Biochemist: The target is the ribonuclease VapC9 from Archaeoglobus fulgidus: MEADRGRNNKVRCAVVDTNVLMYVYLNKADVVGQLREFGFSRFLITASVKRELEKLEMSLRGKEKVAARFALKLLEHFEVVETESEGDPSLIEAAEKYGCILITNDKELKRKAKQRGIPVGYLKEDKRVFVELLD

The starting binder is an antibody Fv, numbered sequentially along each chain: VH: QVQLVQSGAEVKKPGASVKVSCKASGYSITDSWIEWVRQAPRQGLEWMGEIQPRIGYKRLNQKFKDRVTMTRDTSTSTVYMELSSLRSEDTAVYYCARNYVKSDDEYWGQGTLVTVSS VL: DIVMTQTPLSLSVTPGQPASISCRSSQSLLFSSGKNLLYWYLHKPGQPPQLLIYEASNRASGVPDRFSGSGSGTDFTLKISRVEAEDVGVYYCMQNYGINATFGGGTKVEIK

Co-folded model of the target and the binder:
């Protein structure tokens, strides 16, 4: 198939919650690959949430620690952006500022993003990326 | 050959709505991004927003966020742009443009003139 | 919104001569991967717009090699090495870095 020979002439961005990135290891969920197939090629994380994941990795054990390390490795290829807010609010701030889709399974974060008109994606069965429709 | 065919010209009164269609000829639009761009008389180009038809993702220009709706019908390879609460300054030629997810190709529809007059 | 400023507003060019169009953005369009989210379009009379250059310097499919783009950050240039009659139209730069894509005001290119 030659459908993927060229590259998209437009860059579309996604902010990915680090908990979703941990499922790449834990559940063999190719989140970034699926997003690329939809046409997203710019991946963002906030400096605040990246620091939280670094601290979390140091305190985790077993499979979750390995998953956090794996997520941190994936983040080496993400654009790190600064925000005024910290934690989960920083993901919403970044998605709004850069016009990105927000990928998260957190119910409260999804609700807050929808209230601000931010498009939301999530993992169904912790593997497949779905996008919630905003009408 | 990829073609985008838009609906015909429309004349509307202020306060009305207009819905412009953009149909892909000869292929499915599910792996495309469709953008909408307009040009008012004697003015430059203005981006209105975009939609990814497979997943329903939309990014709308905040200037139009309250008045613009973008929808799709993947079974007919068609996307729609609806602009409500029309004003005379919405008189413009409205274009759709298609980018394929895995290619640097970009194709444009022929344009749809929307005239808003009292 | 990111403001895109083009100069000049118009050019009148003798066929076969070079042309150069400048585009300046109100903030940097460069992201961490080294890509500049800057695009050049040509809007010929009676036709829809067409993409010439994507990501500042890459020619779109089917675009002649007399067109080239350069620049980074906030300052970008489109060059036509030898202007031909078919190059007449209005040239626009566009950014896709911020929440809204925005176009420059356009540069009209005519043949003398």
């Amino acid at each position: 198939m030659e459908a993927d020979r060229g590259r998209n002439n437009k860059v579309r961005c996604a902010v990915v919650d680090t908990n979703v990135l941990m499922y790449v290891y834990l559940n063999k969920a190719d989140v970034v690959g699926q997003l690329r197939e939809f046409g997203f090629s710019r991946f963002l994380i906030t400096a605040s949430v990246k620091r939280e994941l670094e601290k979390l990795e140091m305190s985790l054990r077993g499979k979750e620690k390995v998953a956090a390390r794996f997520a941190l490795k994936l983040l080496e290829h993400f654009e790190v952006v600064e925000t005024e807010s910290e934690g989960d609010p920083s993901l919403i701030e970044a998605a709004e500022k850069y016009g990105c889709i927000l990928i998260t399974n957190d119910k409260e974060l999804k609700r807050k993003a929808k209230q601000r008109g931010i498009p939301v994606g999530y993992l169904k069965e912790d593997k497949r990326v779905f996008v919630e429709l905003l009408d | 050959q990829v073609q985008l065919v838009q609906s015909g010209a429309e004349v509307k009164k202020p306060g009305a709505s207009v819905k412009v269609s953009c149909k892909a000829s000869g292929y499915s639009i599910t792996d495309s991004w469709i953008e909408w761009v307009r040009q008012a008389p004697r003015q430059g180009l203005e981006w209105m927003g975009e939609i990814q038809p497979r997943i329903g993702y939309k990014r709308l220009n905040q200037k139009f966020k309250d008045r613009v709706t973008m929808t799709r019908d993947t079974s007919t390879s068609t996307v729609y742009m609806e602009l409500s609460s029309l004003r005379s300054e919405d008189t413009a030629v409205y274009y759709c443009a298609r980018n394929y997810v895995k290619s640097d190709d970009e194709y444009w529809g022929q344009g749809t003139l929307v005239t808003v007059s009292s | 919104d990111i403001v895109m400023t083009q100069t000049p507003l118009s050019l009148s060019v003798t066929p076969g001569q070079p042309a150069s169009i400048s585009c300046r953005s109100s903030q940097s369009l460069l992201f961490s991967s080294g890509k500049n989210l800057l695009y050049w379009y040509l809007h010929k009379p009676g036709q829809p717009p067409q993409l010439l250059i994507y990501e500042a310097s890459n020619r779109a499919s089917g675009v002649p090699d007399r067109f080239s783009g350069s620049g980074s950050g906030t300052d970008f240039t489109l060059k036509i090495s030898r202007v031909e009659a078919e190059d007449v139209g209005v040239y626009y730069c566009m950014q896709n870095y911020g929440i809204n894509a925005t176009f420059g005001g356009g540069t009209k290119v005519e043949i003398k």

Where does it sit?

Structural biologist: The target's loop from Arg7 to Val11 lies against both chains, with its Lys10 and the nearby Arg12 meeting heavy-chain glutamates. The heavy chain also covers target Phe38 and Phe40, while the light chain reaches target Arg42, Glu79 and Tyr98. All the structures and binding outcomes here are computed predictions, not measurements.

Biochemist: Is there any binding benefit from light-chain Gly98Leu?

Structural biologist: Yes, a large predicted benefit, and this candidate becomes the current lead. The glycine, in CDR-L3, only grazes target Tyr98, whereas leucine rests against both Lys97 and Tyr98 on that helix. It probably fills empty space, covering an aromatic ring and the hydrocarbon stem of a lysine.

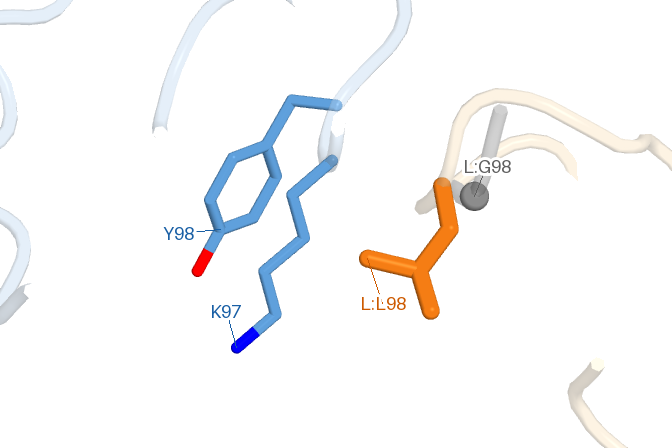
Light-chain Gly98Leu is shown with the old residue in gray, the new in orange, and target Lys97 and Tyr98 in blue. Each close-up shows one of several predicted models, with close polar atoms joined by dashes; only those that persist from model to model count as bonds in the text.

Biochemist: Does heavy-chain Val101Ile hurt or help?

Structural biologist: Neither, in the prediction, so the lead stands. Both side chains lie against target Phe38 and Gly39 from CDR-H3. Isoleucine brings an extra carbon and a backbone hydrogen bond to target Asn8, with no evident gain.

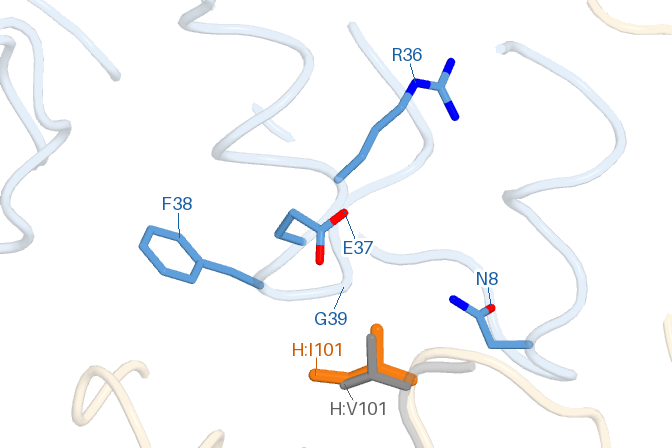
Heavy-chain Val101Ile is shown near target Asn8, Phe38 and Gly39.

Biochemist: What would you anticipate from light-chain Met94Gln?

Structural biologist: Essentially no change in predicted binding, and methionine stays. It nestles against target Lys10, which glutamine hardly reaches. New backbone bonds between CDR-H3 and the target loop may offset the lost packing.

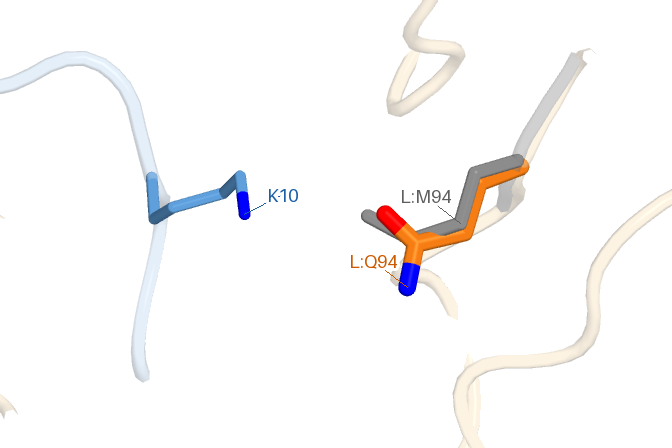
Light-chain Met94Gln is shown beside target Lys10.

Biochemist: What's the effect of heavy-chain Asp104Pro with light-chain Leu98Gly and Ile99Tyr?

Structural biologist: Negative, and strongly so, as modelled. Proline gives up a salt bridge to target Arg5, glycine loses leucine's packing against target Lys97 and Tyr98, and tyrosine leans on target Glu96 instead of Lys97. Removing the leucine probably costs much, given its earlier effect, but the three mutations aren't separated here.

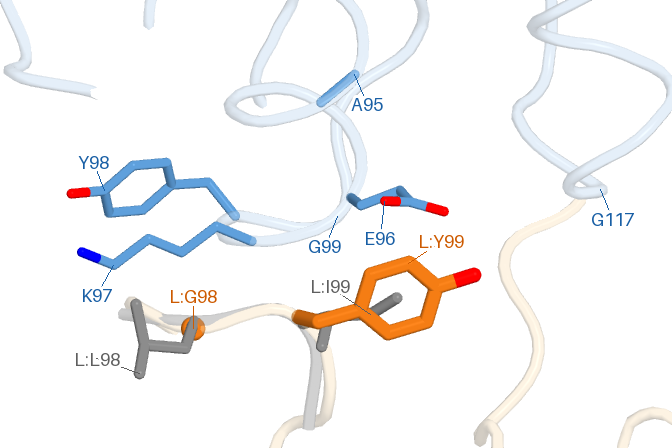
Light-chain Ile99Tyr and Leu98Gly are shown along target Glu96 to Gly99.

Biochemist: Is the heavy-chain Tyr100Glu candidate going to bind worse?

Structural biologist: No, about equally by prediction, so it isn't kept. This CDR-H3 tyrosine only brushes target Asn8, and glutamate bonds to that residue through its backbone. Neither side chain seems to contribute much.

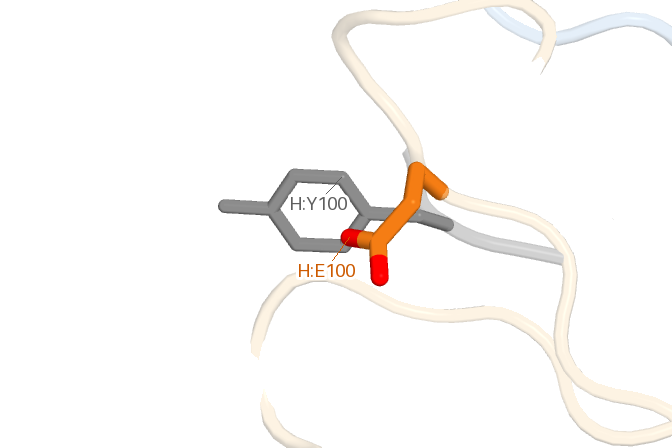
Heavy-chain Tyr100Glu is shown with no target residue close enough to draw.

Biochemist: Any benefit from light-chain Asn96Asp?

Structural biologist: None, it's a predicted liability. The CDR-L3 asparagine hydrogen-bonds to the backbone of target Val11, and aspartate loses that bond. An amide can donate a hydrogen bond and a carboxylate cannot, which may be the reason. The new charge forms no salt bridge with nearby target Lys10 either.

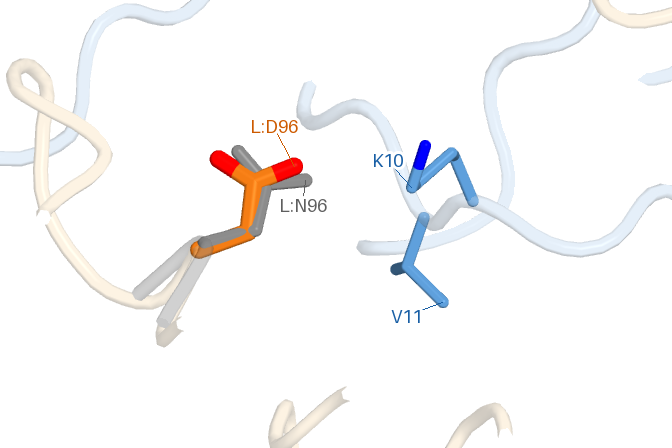
Light-chain Asn96Asp is shown with target Lys10 and Val11.

Biochemist: Do heavy-chain Ile55Val and Lys58Tyr, with light-chain Phe31Asn, hurt or help?

Structural biologist: They hurt predicted binding slightly. In CDR-H2, the shorter valine no longer reaches target Phe40, while tyrosine trades a salt bridge with target Asp135 for a hydrogen bond and contact with neighbouring Leu134. In CDR-L1, asparagine loses the ring's packing against target Val11, Arg42 and Glu79. Reduced nonpolar contact is a plausible cause, though no single mutation can be blamed.

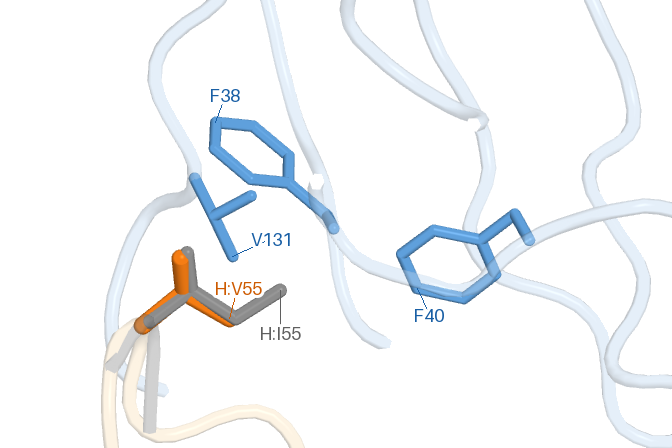
Heavy-chain Ile55Val is shown with target Phe38, Phe40 and Val131.

Biochemist: What would you expect from heavy-chain Trp33Asp and Asn99Tyr plus light-chain Tyr39Glu?

Structural biologist: A steep decline in computed binding. Aspartate pairs with target Arg12, and glutamate with target Arg7 and Lys10. But tryptophan's broad cover over target Arg12, Gly39 and Phe40 disappears, as does asparagine's hydrogen bond to that arginine. The antibody shifts, and heavy-chain Glu35 and Glu50 lose their bridges to it too. New charge pairs apparently can't replace the original fit.

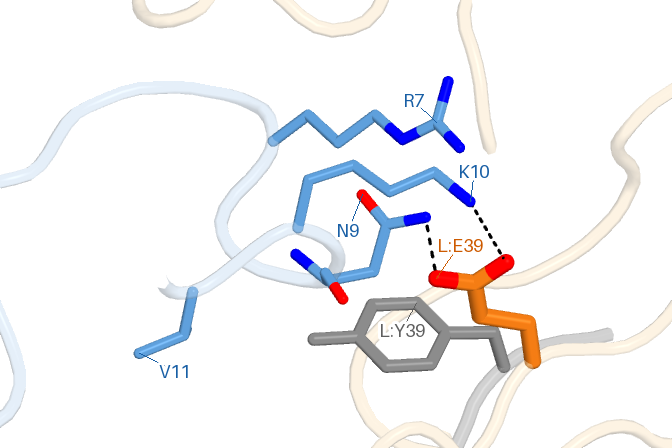
Light-chain Tyr39Glu is shown among target Arg7, Asn9, Lys10 and Val11.

Biochemist: And the effect of heavy-chain Asn99Trp alone?

Structural biologist: Negative, the prediction says. Tryptophan lies against target Asn8 and Lys10 but gives up the hydrogen bond to target Arg12, which also loses contacts with heavy-chain Glu35 and Glu50. As with tyrosine here, a bulky ring seems to disturb the polar cluster around that arginine.

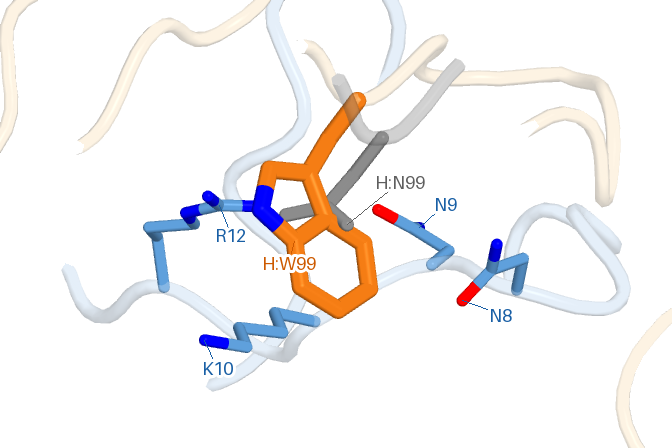
Heavy-chain Asn99Trp is shown with target Asn8, Asn9, Lys10 and Arg12.

Biochemist: Will a candidate with heavy-chain Gln52Asn, Val101Ile and Asp104Thr bind worse?

Structural biologist: No, slightly better as modelled, and all three mutations pass into the current lead. Asparagine keeps glutamine's bond to the backbone of target Phe38, and isoleucine packs as valine does. Threonine loses the salt bridge to target Arg5 but adds a backbone bond to target Arg7. Val101Ile is neutral alone, so the gain may come from the other two or from the combination.

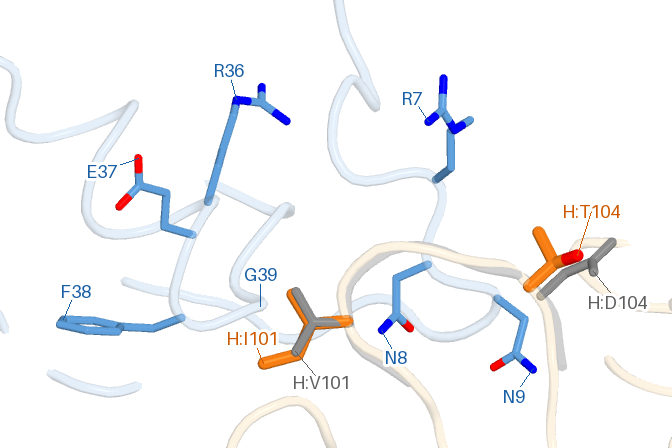
Heavy-chain Val101Ile and Asp104Thr are shown near target Arg7 to Asn9, Phe38 and Gly39.

Biochemist: Does heavy-chain Thr104Ser bring any benefit?

Structural biologist: No predicted benefit and no harm, so threonine remains. Both residues bond to target Arg7 and Asn9 through their backbone, which suggests that threonine's methyl group matters little.

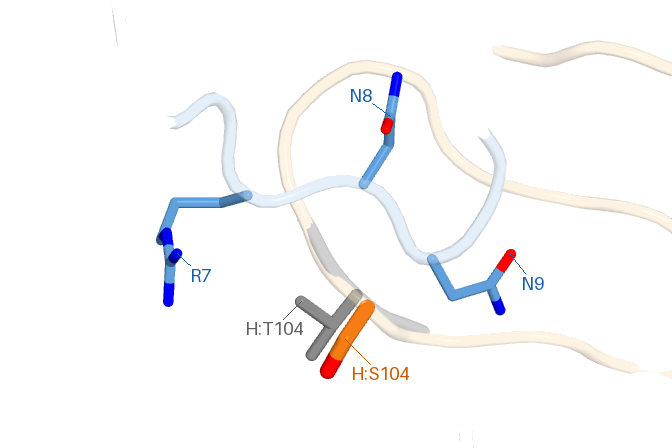
Heavy-chain Thr104Ser is shown beside target Arg7, Asn8 and Asn9.

Biochemist: Tell me whether heavy-chain Tyr57Leu and Glu106Gln, with light-chain Ser32Tyr, hurt or help.

Structural biologist: They hurt predicted binding badly. Leucine still meets target Phe40, Ile101 and Pro119, but lacks tyrosine's hydrogen bond to the backbone of target Gly99. Glutamine forfeits the salt bridge to target Lys10, and the new light-chain tyrosine contacts target His77 instead of Glu79. The lost polar links are likely contributors, in unknown shares.

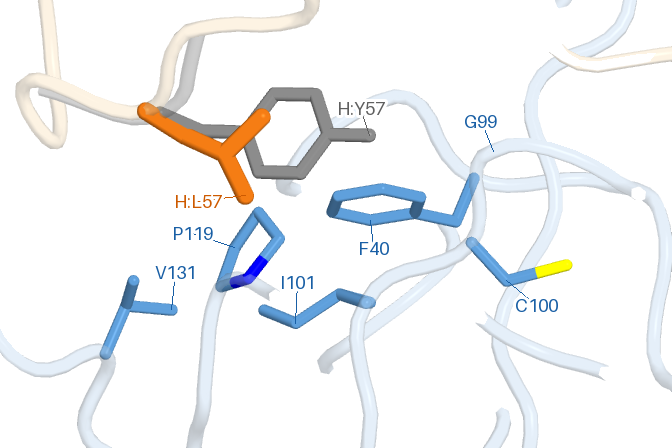
Heavy-chain Tyr57Leu is shown with target Phe40, Gly99, Ile101 and Pro119.

Biochemist: What do you anticipate for heavy-chain Ser103Leu with light-chain Ser32Arg and Tyr97Phe?

Structural biologist: A slight predicted decline. Leucine makes only a backbone bond to target Asn8, and phenylalanine preserves tyrosine's contacts with target Arg42 and Tyr98. Arginine leaves target Glu79 and pairs with target Asp4, but also approaches the target's positive Arg36. That repulsion might contribute, though it isn't isolated.

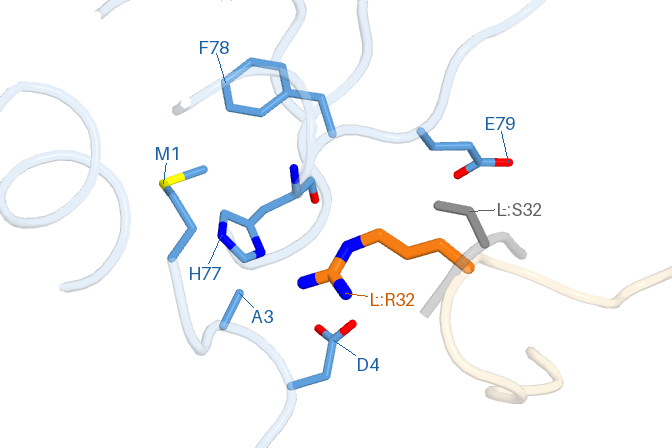
Light-chain Ser32Arg is shown near target Asp4, His77 and Glu79.

Biochemist: What does light-chain Ile99Arg do?

Structural biologist: The computed effect is neutral, and isoleucine stays. Arginine loses the packing against target Lys97 but keeps the backbone bond to it and the contact with target Gly99, which may be enough.

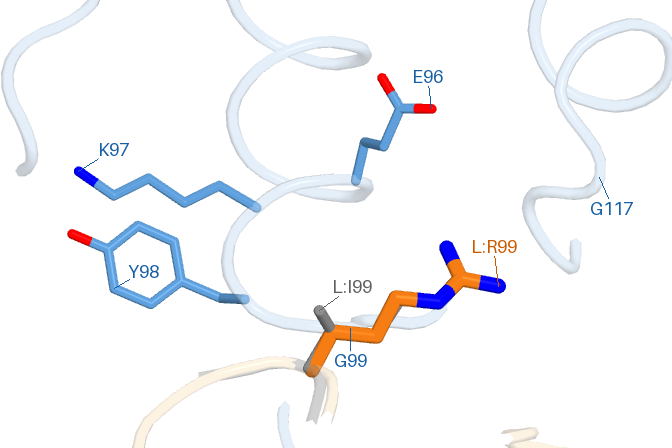
Light-chain Ile99Arg is shown along target Glu96 to Gly99.

Biochemist: Is light-chain Phe31Ile going to weaken binding?

Structural biologist: No, it's predicted to strengthen it slightly, making this the current lead. Isoleucine stays against target Arg42 and Glu79 while letting go of target Val11. The contacts don't explain the gain, but a ring appears unnecessary here.

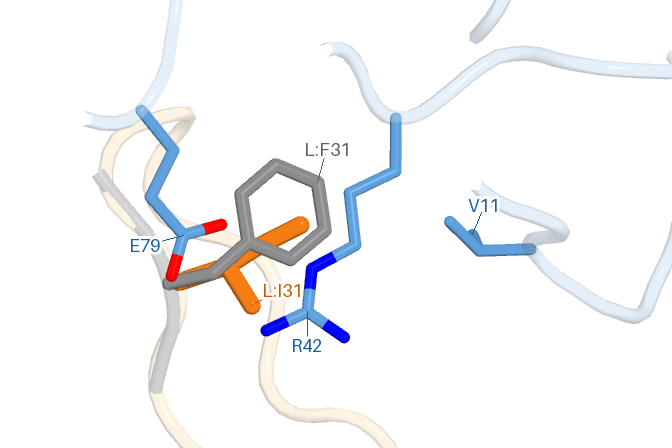
Light-chain Phe31Ile is shown with target Val11, Arg42 and Glu79.

Biochemist: Any benefit from light-chain Ile99Tyr on its own?

Structural biologist: None, it's modelled as a liability. Tyrosine keeps the backbone bond to target Lys97 and the contact with target Gly99, but no longer packs against that lysine. Arginine does the same without penalty, so these contacts can't account for the difference. Perhaps a rigid ring is harder to accommodate.

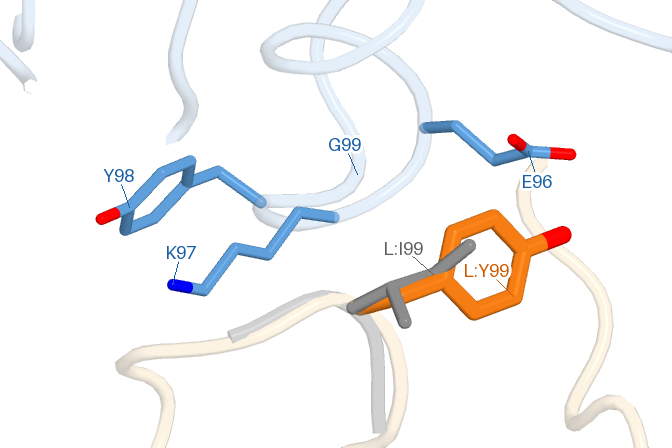
Light-chain Ile99Tyr is shown beside target Glu96, Lys97, Tyr98 and Gly99.

Biochemist: Does heavy-chain Ile101Val, with light-chain Ile99Pro and Ala101Pro, hurt or help?

Structural biologist: The set hurts, by prediction. Valine still meets target Phe38 and Gly39, and light-chain position 101 has no lasting target contact either way. Light-chain Pro99 packs against the target but loses the backbone bond to its Lys97. Proline has no amide hydrogen to donate, and two prolines may also constrain CDR-L3, so either effect could contribute.

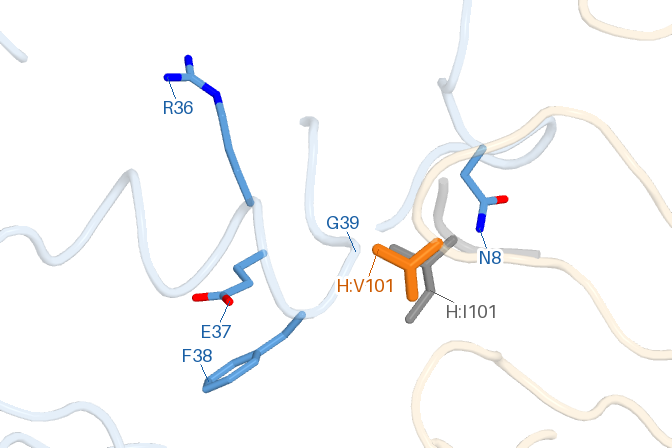
Heavy-chain Ile101Val is shown near target Asn8, Phe38 and Gly39.

Biochemist: Which candidate ranks highest overall?

Structural biologist: The one carrying light-chain Gly98Leu and Phe31Ile with heavy-chain Gln52Asn, Val101Ile and Asp104Thr. Its interface is confidently modelled, and it is predicted to bind far better than the start: VH: QVQLVQSGAEVKKPGASVKVSCKASGYSITDSWIEWVRQAPRQGLEWMGEINPRIGYKRLNQKFKDRVTMTRDTSTSTVYMELSSLRSEDTAVYYCARNYIKSTDEYWGQGTLVTVSS VL: DIVMTQTPLSLSVTPGQPASISCRSSQSLLISSGKNLLYWYLHKPGQPPQLLIYEASNRASGVPDRFSGSGSGTDFTLKISRVEAEDVGVYYCMQNYLINATFGGGTKVEIK

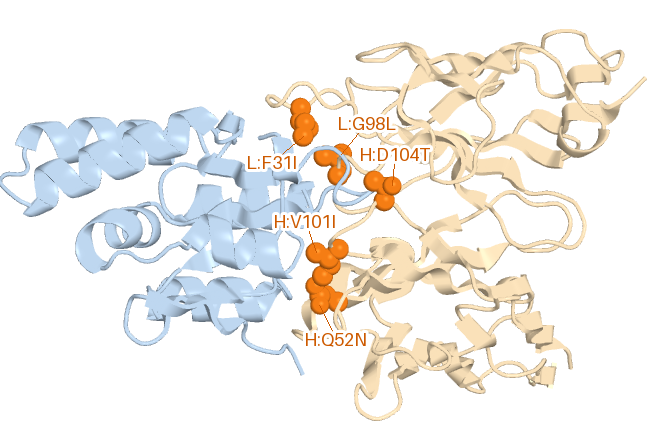
The whole complex is shown with the target in pale blue, the binder in pale orange, and side chains that differ from the start as orange spheres.

Biochemist: So what does this target want from a binder?

Structural biologist: The predictions favor nonpolar packing around a closely fitted polar centre. The clearest gain is leucine at light-chain 98, against target Lys97 and Tyr98, with a small one from isoleucine at light-chain 31. In the centre they favor small amides: light-chain Asn96 for the backbone of target Val11, and heavy-chain Asn99 for target Arg12.

Heavy-chain Glu35, Glu50 and Glu106 supply negative charge for target Lys10 and Arg12, while heavy-chain Trp33, Ile55 and Tyr57 cover the patch around target Phe40. The case for keeping those rests on contacts and combined mutations only. Heavy-chain 100, 101 and 104 tolerate the single swaps described.

The predictions disfavor glycine at light-chain 98, aspartate at light-chain 96, large rings at heavy-chain 99, and tyrosine or possibly proline at light-chain 99. They also caution against trading established packing and hydrogen bonds for extra salt bridges.